# Minibinder swaps against a Sorangium YbjN domain-containing protein

Target sequence: MIDVATLQRWTEEIGYRTELVKPSTLRIYPLEEGVVALPAFYVQCTENWVVLSMFGVLDPIEAPSAAAEGAVSLPLVEDTGQAFDLLRHLLEANRDMRVAKFALDDRGEILLCAELPTESLDRSEFADAVERIIEYATTYRHTLLGAGI

Starting binder sequence: PSIEELERMIRELRRIAGEYVDEEQKKLTEEYLEAVKKIKDPKKKAHHMMIFERFLDLAIAVIKSKKMKKRRKERIIETAFNFLRIALRRAQQ

Predicted structure:
């Protein structure tokens, strides 16, 4: 049975810093490679699924601060037509992505996620999912965030 | 950005492309430039010029990165061109 300690070890072996934020949830810090700043993302280890989730891919990077309070994080698009176009674009992007996909959570927030069955999960499959989250986030954050304004 | 600036960025991308950009992808870049030039609606044209600039900026920055491993560069470039293909289809609508 895969457990969070194993996932943490694998993540750090690939070269990413991690933090255990709950008994079965890791926070992963993407490497600073100088192209696009990415939010930290999470790995939740459950009985049957390892779930990777990155929120805020299309939002500005915000530090908890008074400046972040004054610059309220608003949706990237302000009218219904732009929101619909963005969502259509994300669905089309999903057709070209493997392992990971864009989705909406219960609150309507956009996330980039991957779900891996725990049965027989190995290091290379997990590493591939981590790398795909980062690579897709890099691409779509840069191209969509700037273009949406 | 201007069409002239986009053309300059395309030349830079081709100069540094190496194995990261194949002939089909180079053709796609040319096709998008021509599609953008033909857009009559000023707002749509400006939007697609911004998209193209962002794509070119990303591709150039990724290829030039000294810290990023080759495999990651390859995957980001591949994904970026998939995005460009979507953008082209919308520019032609």
């Amino acid at each position: 049975m895969i457990d969070v300690a194993t996932l943490q070890r694998w993540t750090e072996e690939i070269g990413y810093r991690t933090e255990l934020v709950k008994p079965s949830t890791l926070r992963i810090y993407p490497l600073e490679e100088g192209v696009v700043a990415l939010p930290a993302f999470y790995v939740q280890c459950t009985e049957n699924w390892v779930v990777l989730s990155m929120f805020g891919v299309l939002d500005p990077i915000e530090a908890p601060s008074a400046a972040a309070e004054g610059a309220v994080s608003l949706p990237l698009v302000e009218d219904t037509g732009q929101a619909f176009d963005l969502l259509r674009h994300l669905l089309e992007a999903n057709r070209d992505m493997r392992v990971a996909k864009f989705a909406l959570d219960d609150r309507g927030e956009i996330l980039l996620c991957a779900e891996l069955p725990t049965e027989s999960l190995d290091r290379s499959e997990f590493a591939d999912a981590v790398e795909r989250i980062i690579e897709y986030a890099t691409t779509y954050r840069h191209t969509l965030l700037g273009a949406g304004i | 950005p201007s069409i002239e600036e986009l053309e300059r960025m395309i030349r830079e991308l081709r100069r540094i492309a190496g194995e990261y950009v194949d002939e089909e992808q180079k053709k796609l870049t040319e096709e998008y430039l021509e599609a953008v030039k033909k857009i009559k609606d000023p707002k749509k044209k400006a939007h697609h010029m911004m998209i193209f600039e962002r794509f070119l900026d990303l591709a150039i920055a990724v290829i030039k990165s000294k810290k990023m491993k080759k495999r990651r560069k390859e995957r980001i470039i591949e994904t970026a061109f998939n995005f460009l293909r979507i953008a082209l289809r919308r520019a032609q609508q």

All structures and changes in binding described here are predicted rather than measured.

## M68R and A80H

M68R with A80H in the binder: likely a far poorer binder than the starting design, by prediction. The binder's loop residue Met68 originally rests against target Glu33 and Val35, while Ala80 on helix 4 grazes target Thr139. The candidate cannot be placed reliably on the target. Either swap could be responsible, and neither is kept.

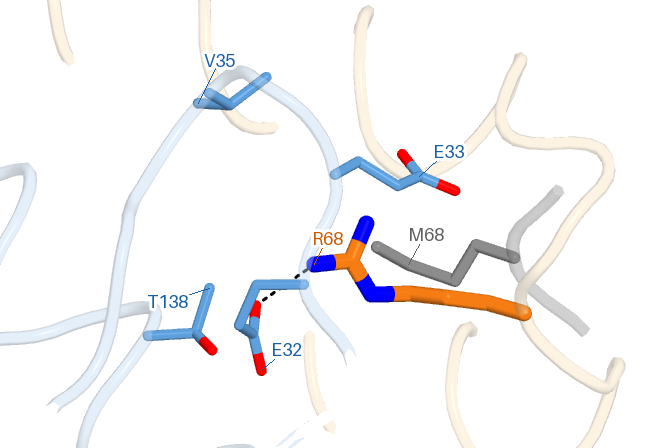
M68R, with the old side chain in gray, the new one in orange, and target Glu32, Glu33, Val35 and Thr138 in blue. The close-ups each come from a single predicted structure, whose polar contacts are dashed; the discussion ignores those that don't recur across predictions.

## R72T

R72T is predicted to be highly unfavorable for binding. Arg72, on binder helix 4, hydrogen-bonds to target Tyr16 and forms salt bridges with Glu33 and Glu131. With threonine, no dependable complex emerges, presumably because a short, neutral side chain cannot reach or complement this acidic patch. The starting design stays.

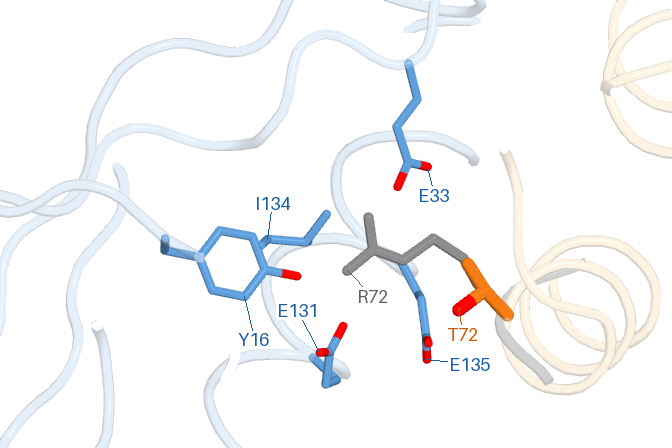
R72T laid onto the earlier design's pose, with target Tyr16, Glu33, Glu131 and Glu135.

## M50K and T79P

The M50K and T79P variant is expected to leave this binder better able to bind the target. On binder helix 3, position 50 only skims the target with either side chain. On helix 4, Thr79 lies against target Tyr136, Thr139 and Tyr140, whereas Pro79 keeps only Tyr136.

Binder Ile76 gains a backbone hydrogen bond to target Thr139, although binder Asp57 loses its bond to target His142. Proline may adjust how the helix sits, but the two swaps are not separated here. Both are carried forward.

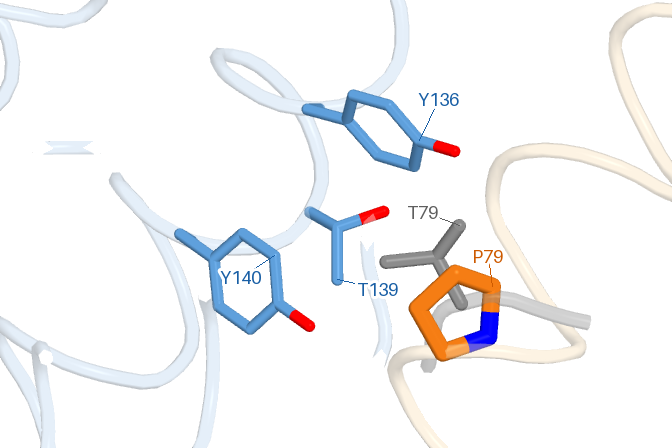
T79P beside target Tyr136, Thr139 and Tyr140.

## D57G

D57G appears inconsequential for predicted binding. In the best design so far, Asp57 on helix 3 only brushes target His142, and glycine does the same. Binder Arg54 loses contact with target Leu145 at no evident cost. The aspartate seems to contribute little, and the swap is not adopted.

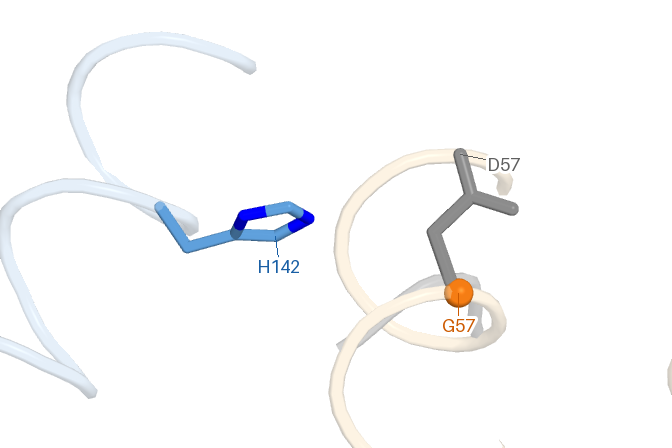
D57G beside target His142.

## A80L

Per the model, A80L probably impairs recognition of the target. Where the binder's Ala80 hardly reaches target Thr139, leucine presses against Thr139 and Thr143, and further contacts appear elsewhere. These gains do not explain the poorer result, though the larger side chain may crowd a close approach between helices. Ala80 stays.

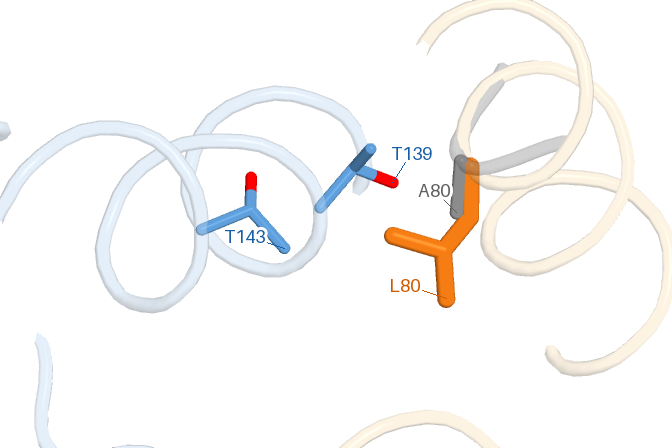
A80L with target Thr139 and Thr143.

## R72L

R72L in the binder: predicted to bind far more poorly than the best design so far. There, Arg72 hydrogen-bonds to target Tyr16 and pairs with Glu135. Leucine can do neither, and the candidate has no trustworthy bound arrangement. Together with R72T, this suggests that the site needs arginine's reach and charge. Arg72 is retained.

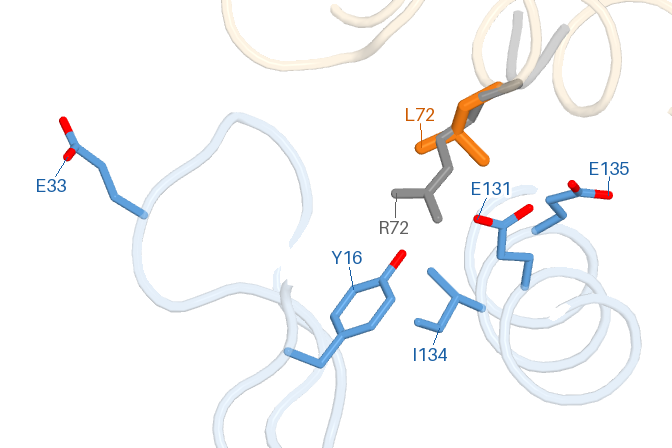
R72L among target Tyr16, Glu33, Glu131, Ile134 and Glu135.

## R54A

R54A is computed to be favorable for binding. Arg54, on binder helix 3, lies along target His142, Leu145 and Gly146, with a backbone hydrogen bond to His142. Alanine retains only the Gly146 contact, so the contacts do not account for the gain. A small, helix-favoring residue may fit here more easily than a long, charged one. R54A joins the best design so far.

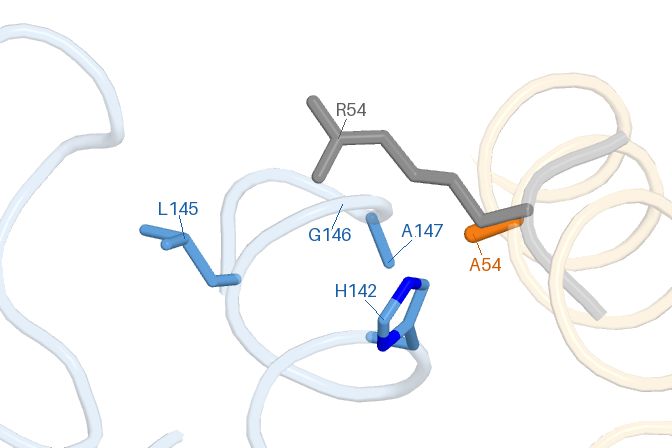
R54A facing target His142, Leu145, Gly146 and Ala147.

## M49A and P79A

The M49A and P79A variant is expected to leave the binder less able to bind the target. Position 49, on binder helix 3, has no lasting target contact before or after. Ala79 meets target Thr139 instead of Tyr136, and binder Ile76 loses its backbone hydrogen bond to Thr139, while new backbone bonds form to target His142. The Ile76 bond comes and goes with proline, hinting that Pro79 matters, but M49A could also affect the fold. Neither swap is kept.

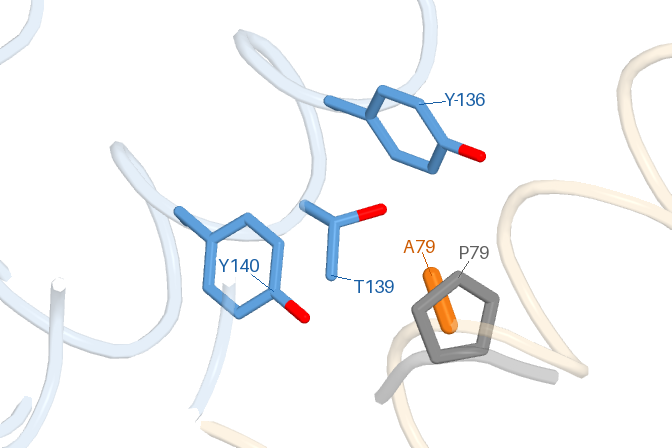
P79A with target Tyr136, Thr139 and Tyr140.

## R71K and R75Y

R71K with R75Y appears severely detrimental to modelled binding. On binder helix 4, Arg71 only skims target Asp128, whereas Arg75 forms salt bridges with Asp128 and Glu135. The candidate's placement is too uncertain to give new contacts. Losing those bridges is the likelier cause, though this pair alone cannot show it. Both swaps are dropped.

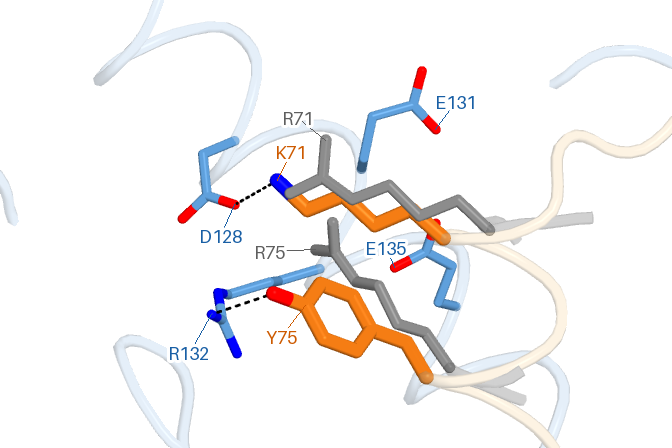
R75Y and R71K near target Asp128, Glu131, Arg132 and Glu135.

## K50M and R90Y

Per the model, K50M with R90Y probably weakens recognition of the target. Binder position 50 remains peripheral. Near the end of helix 4, Arg90 forms a salt bridge with target Glu92 and a hydrogen bond to His89, but sits near the like-charged Arg88. Tyrosine hydrogen-bonds to that target arginine, and binder Arg89 takes over pairing with Glu92. The exchange may be a net loss, or removing Lys50 may matter. Neither swap goes forward.

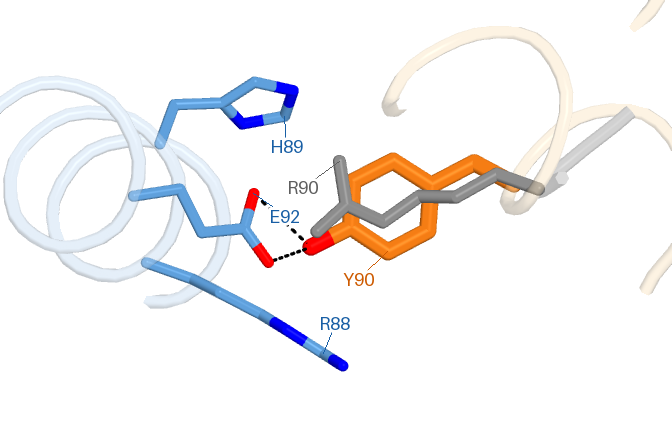
R90Y beside target Arg88, His89 and Glu92.

## M68R

M68R alone: likely a far poorer binder than the best design so far, according to the prediction. The binder's Met68 leans on target Val35, and with arginine no convincing complex is found. A charged group plausibly suits this nonpolar contact badly, even with target Glu33 nearby. This swap could be enough to explain the first candidate's result. Met68 stays.

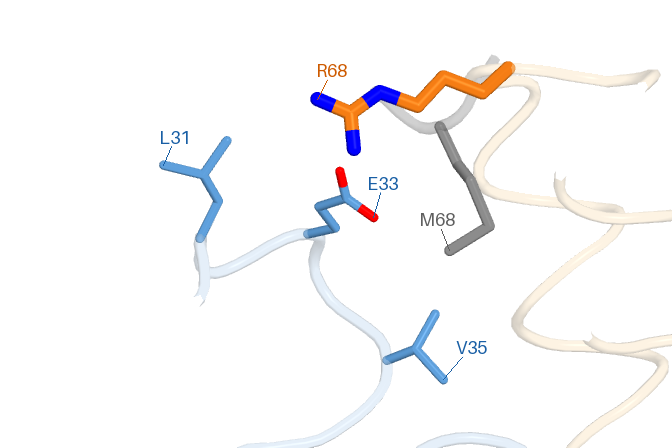
M68R laid onto the earlier design's pose, with target Leu31, Glu33 and Val35.

## A87E

A87E is predicted to be favorable for binding. Ala87, on binder helix 4, makes no consistent target contact, while the longer glutamate reaches target His89 and hydrogen-bonds to it. That bond seems to outweigh any repulsion from nearby target Glu92. A87E is carried forward.

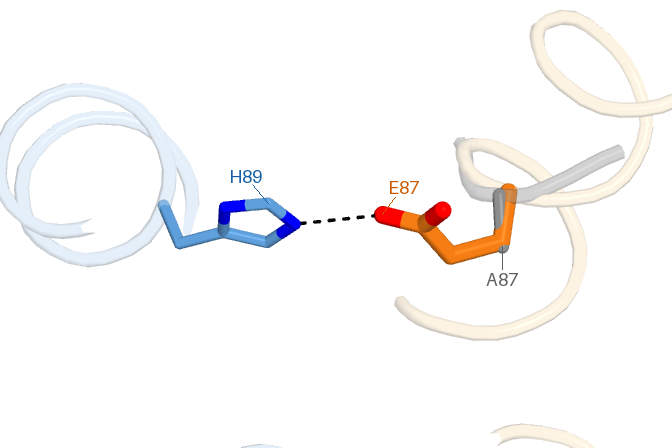
A87E with target His89.

## R71F

The R71F variant is expected to leave this binder less able to bind the target. Binder Arg71 has only a glancing contact with target Asp128, and phenylalanine has no stable one. So small a change says little about the cause. Arginine may offer longer-range attraction to the acidic surface, or tolerate solvent better than an aromatic ring. The swap is set aside.

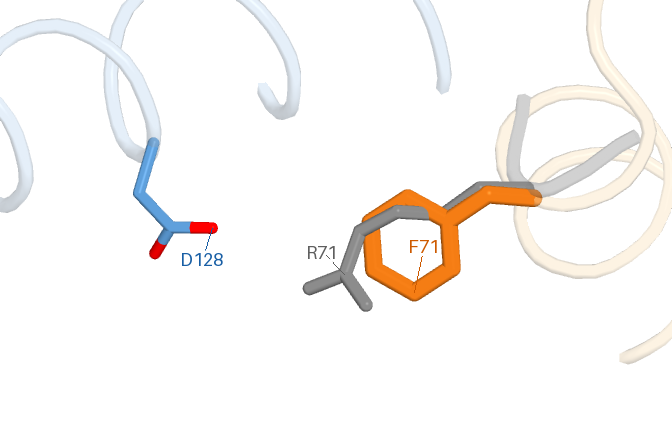
R71F near target Asp128.

## R75Y

R75Y alone appears strongly detrimental to predicted binding. Tyrosine still touches target Glu135 but cannot reproduce Arg75's salt bridges to Asp128 and Glu135. Binder Arg71 now pairs with Glu135, without rescuing the candidate. Positive charge at position 75 therefore seems valuable despite the neighboring target Arg132, and Arg75 remains.

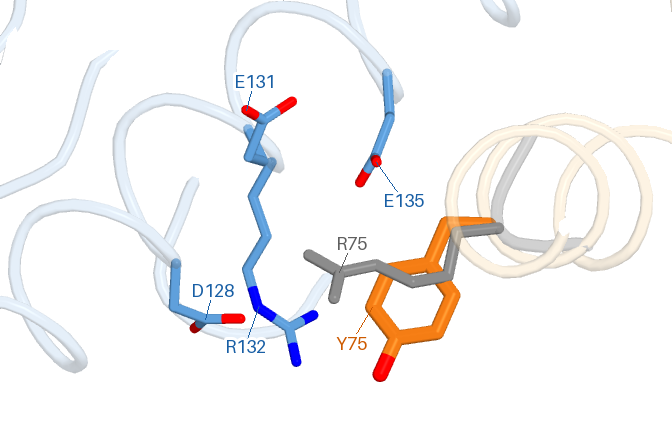
R75Y among target Asp128, Glu131, Arg132 and Glu135.

## H47I and F83Q

Per the model, H47I with F83Q probably impairs recognition of the target. Position 47, on binder helix 3, is at the rim of the interface either way. On helix 4, Phe83 nestles against target Thr143, Leu144 and Ile149, whereas glutamine merely brushes His89, Glu92 and Thr143. Lost hydrophobic contact is a reasonable explanation, although F83Q is not tested alone. Both swaps are discarded.

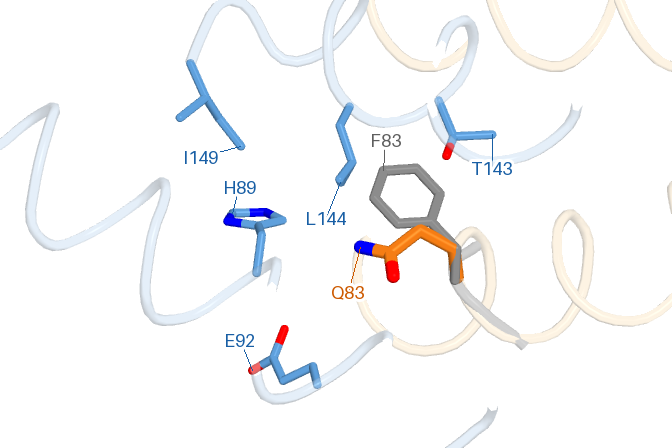
F83Q with target His89, Glu92, Thr143, Leu144 and Ile149.

## A80F

A80F in the binder: expected to bind far more poorly than the best design so far. Ala80 lightly meets target Thr139 and Thr143, and with phenylalanine the binder has no reliable placement. Leucine is unfavorable here and the bulkier ring more so, which suggests limited room. Ala80 is kept.

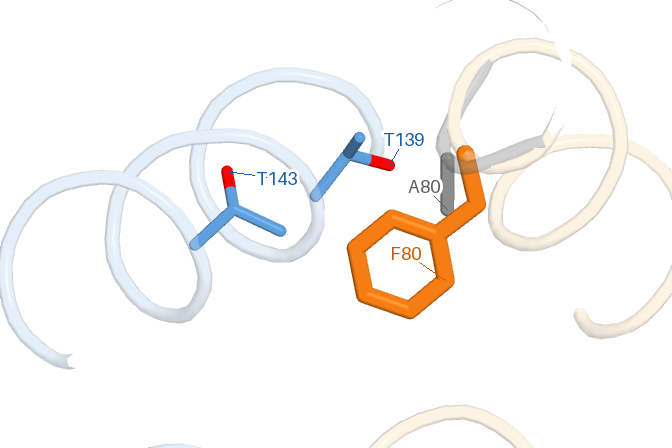
A80F facing target Thr139 and Thr143.

## L58N

L58N is computed to be very unfavorable for binding. Leu58, on binder helix 3, sits against target Thr139 and His142. Asparagine gives up Thr139 while hydrogen-bonding to His142 and the backbone of target Thr138. Those bonds probably fail to repay the loss of nonpolar contact and the cost of taking an amide out of water. Leu58 stays.

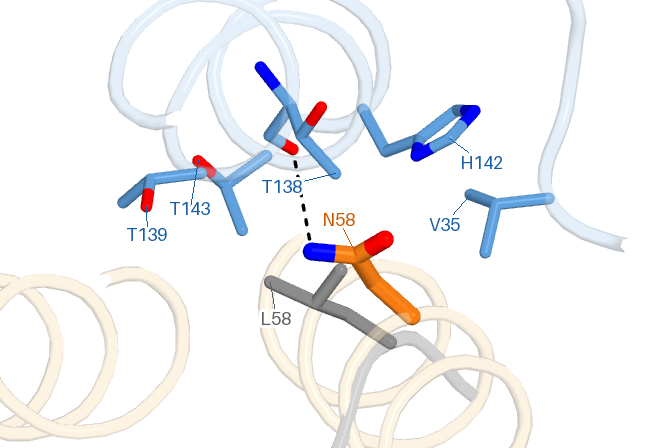
L58N among target Val35, Thr138, Thr139, His142 and Thr143.

## M50K, R54A, T79P and A87E together

The best design overall carries these four swaps and is predicted to bind far better than the starting design, with a confidently modelled interface.

Final binder sequence: PSIEELERMIRELRRIAGEYVDEEQKKLTEEYLEAVKKIKDPKKKAHHMKIFEAFLDLAIAVIKSKKMKKRRKERIIEPAFNFLRIELRRAQQ

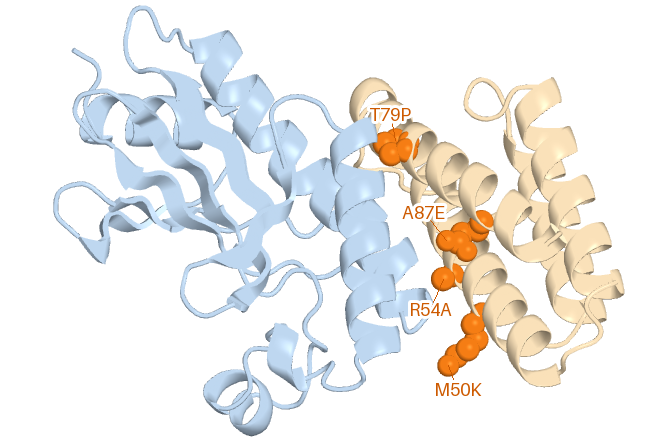
The final complex, with the target in pale blue, the binder in pale orange and side chains that differ from the start as orange spheres.

## What this target wants from a binder

The predictions favor arginines at binder positions 72 and 75, facing the target's acidic Glu33, Asp128, Glu131 and Glu135. They also favor nonpolar binder side chains: Leu58 against target Thr139 and His142, Met68 against Val35, and probably Phe83 against Thr143, Leu144 and Ile149.

Alanine is preferred at binder positions 54 and 80, and glutamate at 87 adds a hydrogen bond to target His89. Support for the binder's Lys50, Pro79 and Arg90 comes only from paired swaps.

The predictions argue against removing the charge at binder positions 71, 72 or 75, placing polar or charged groups at 58 or 68, and adding bulk at 80, even when a swap brings new contacts.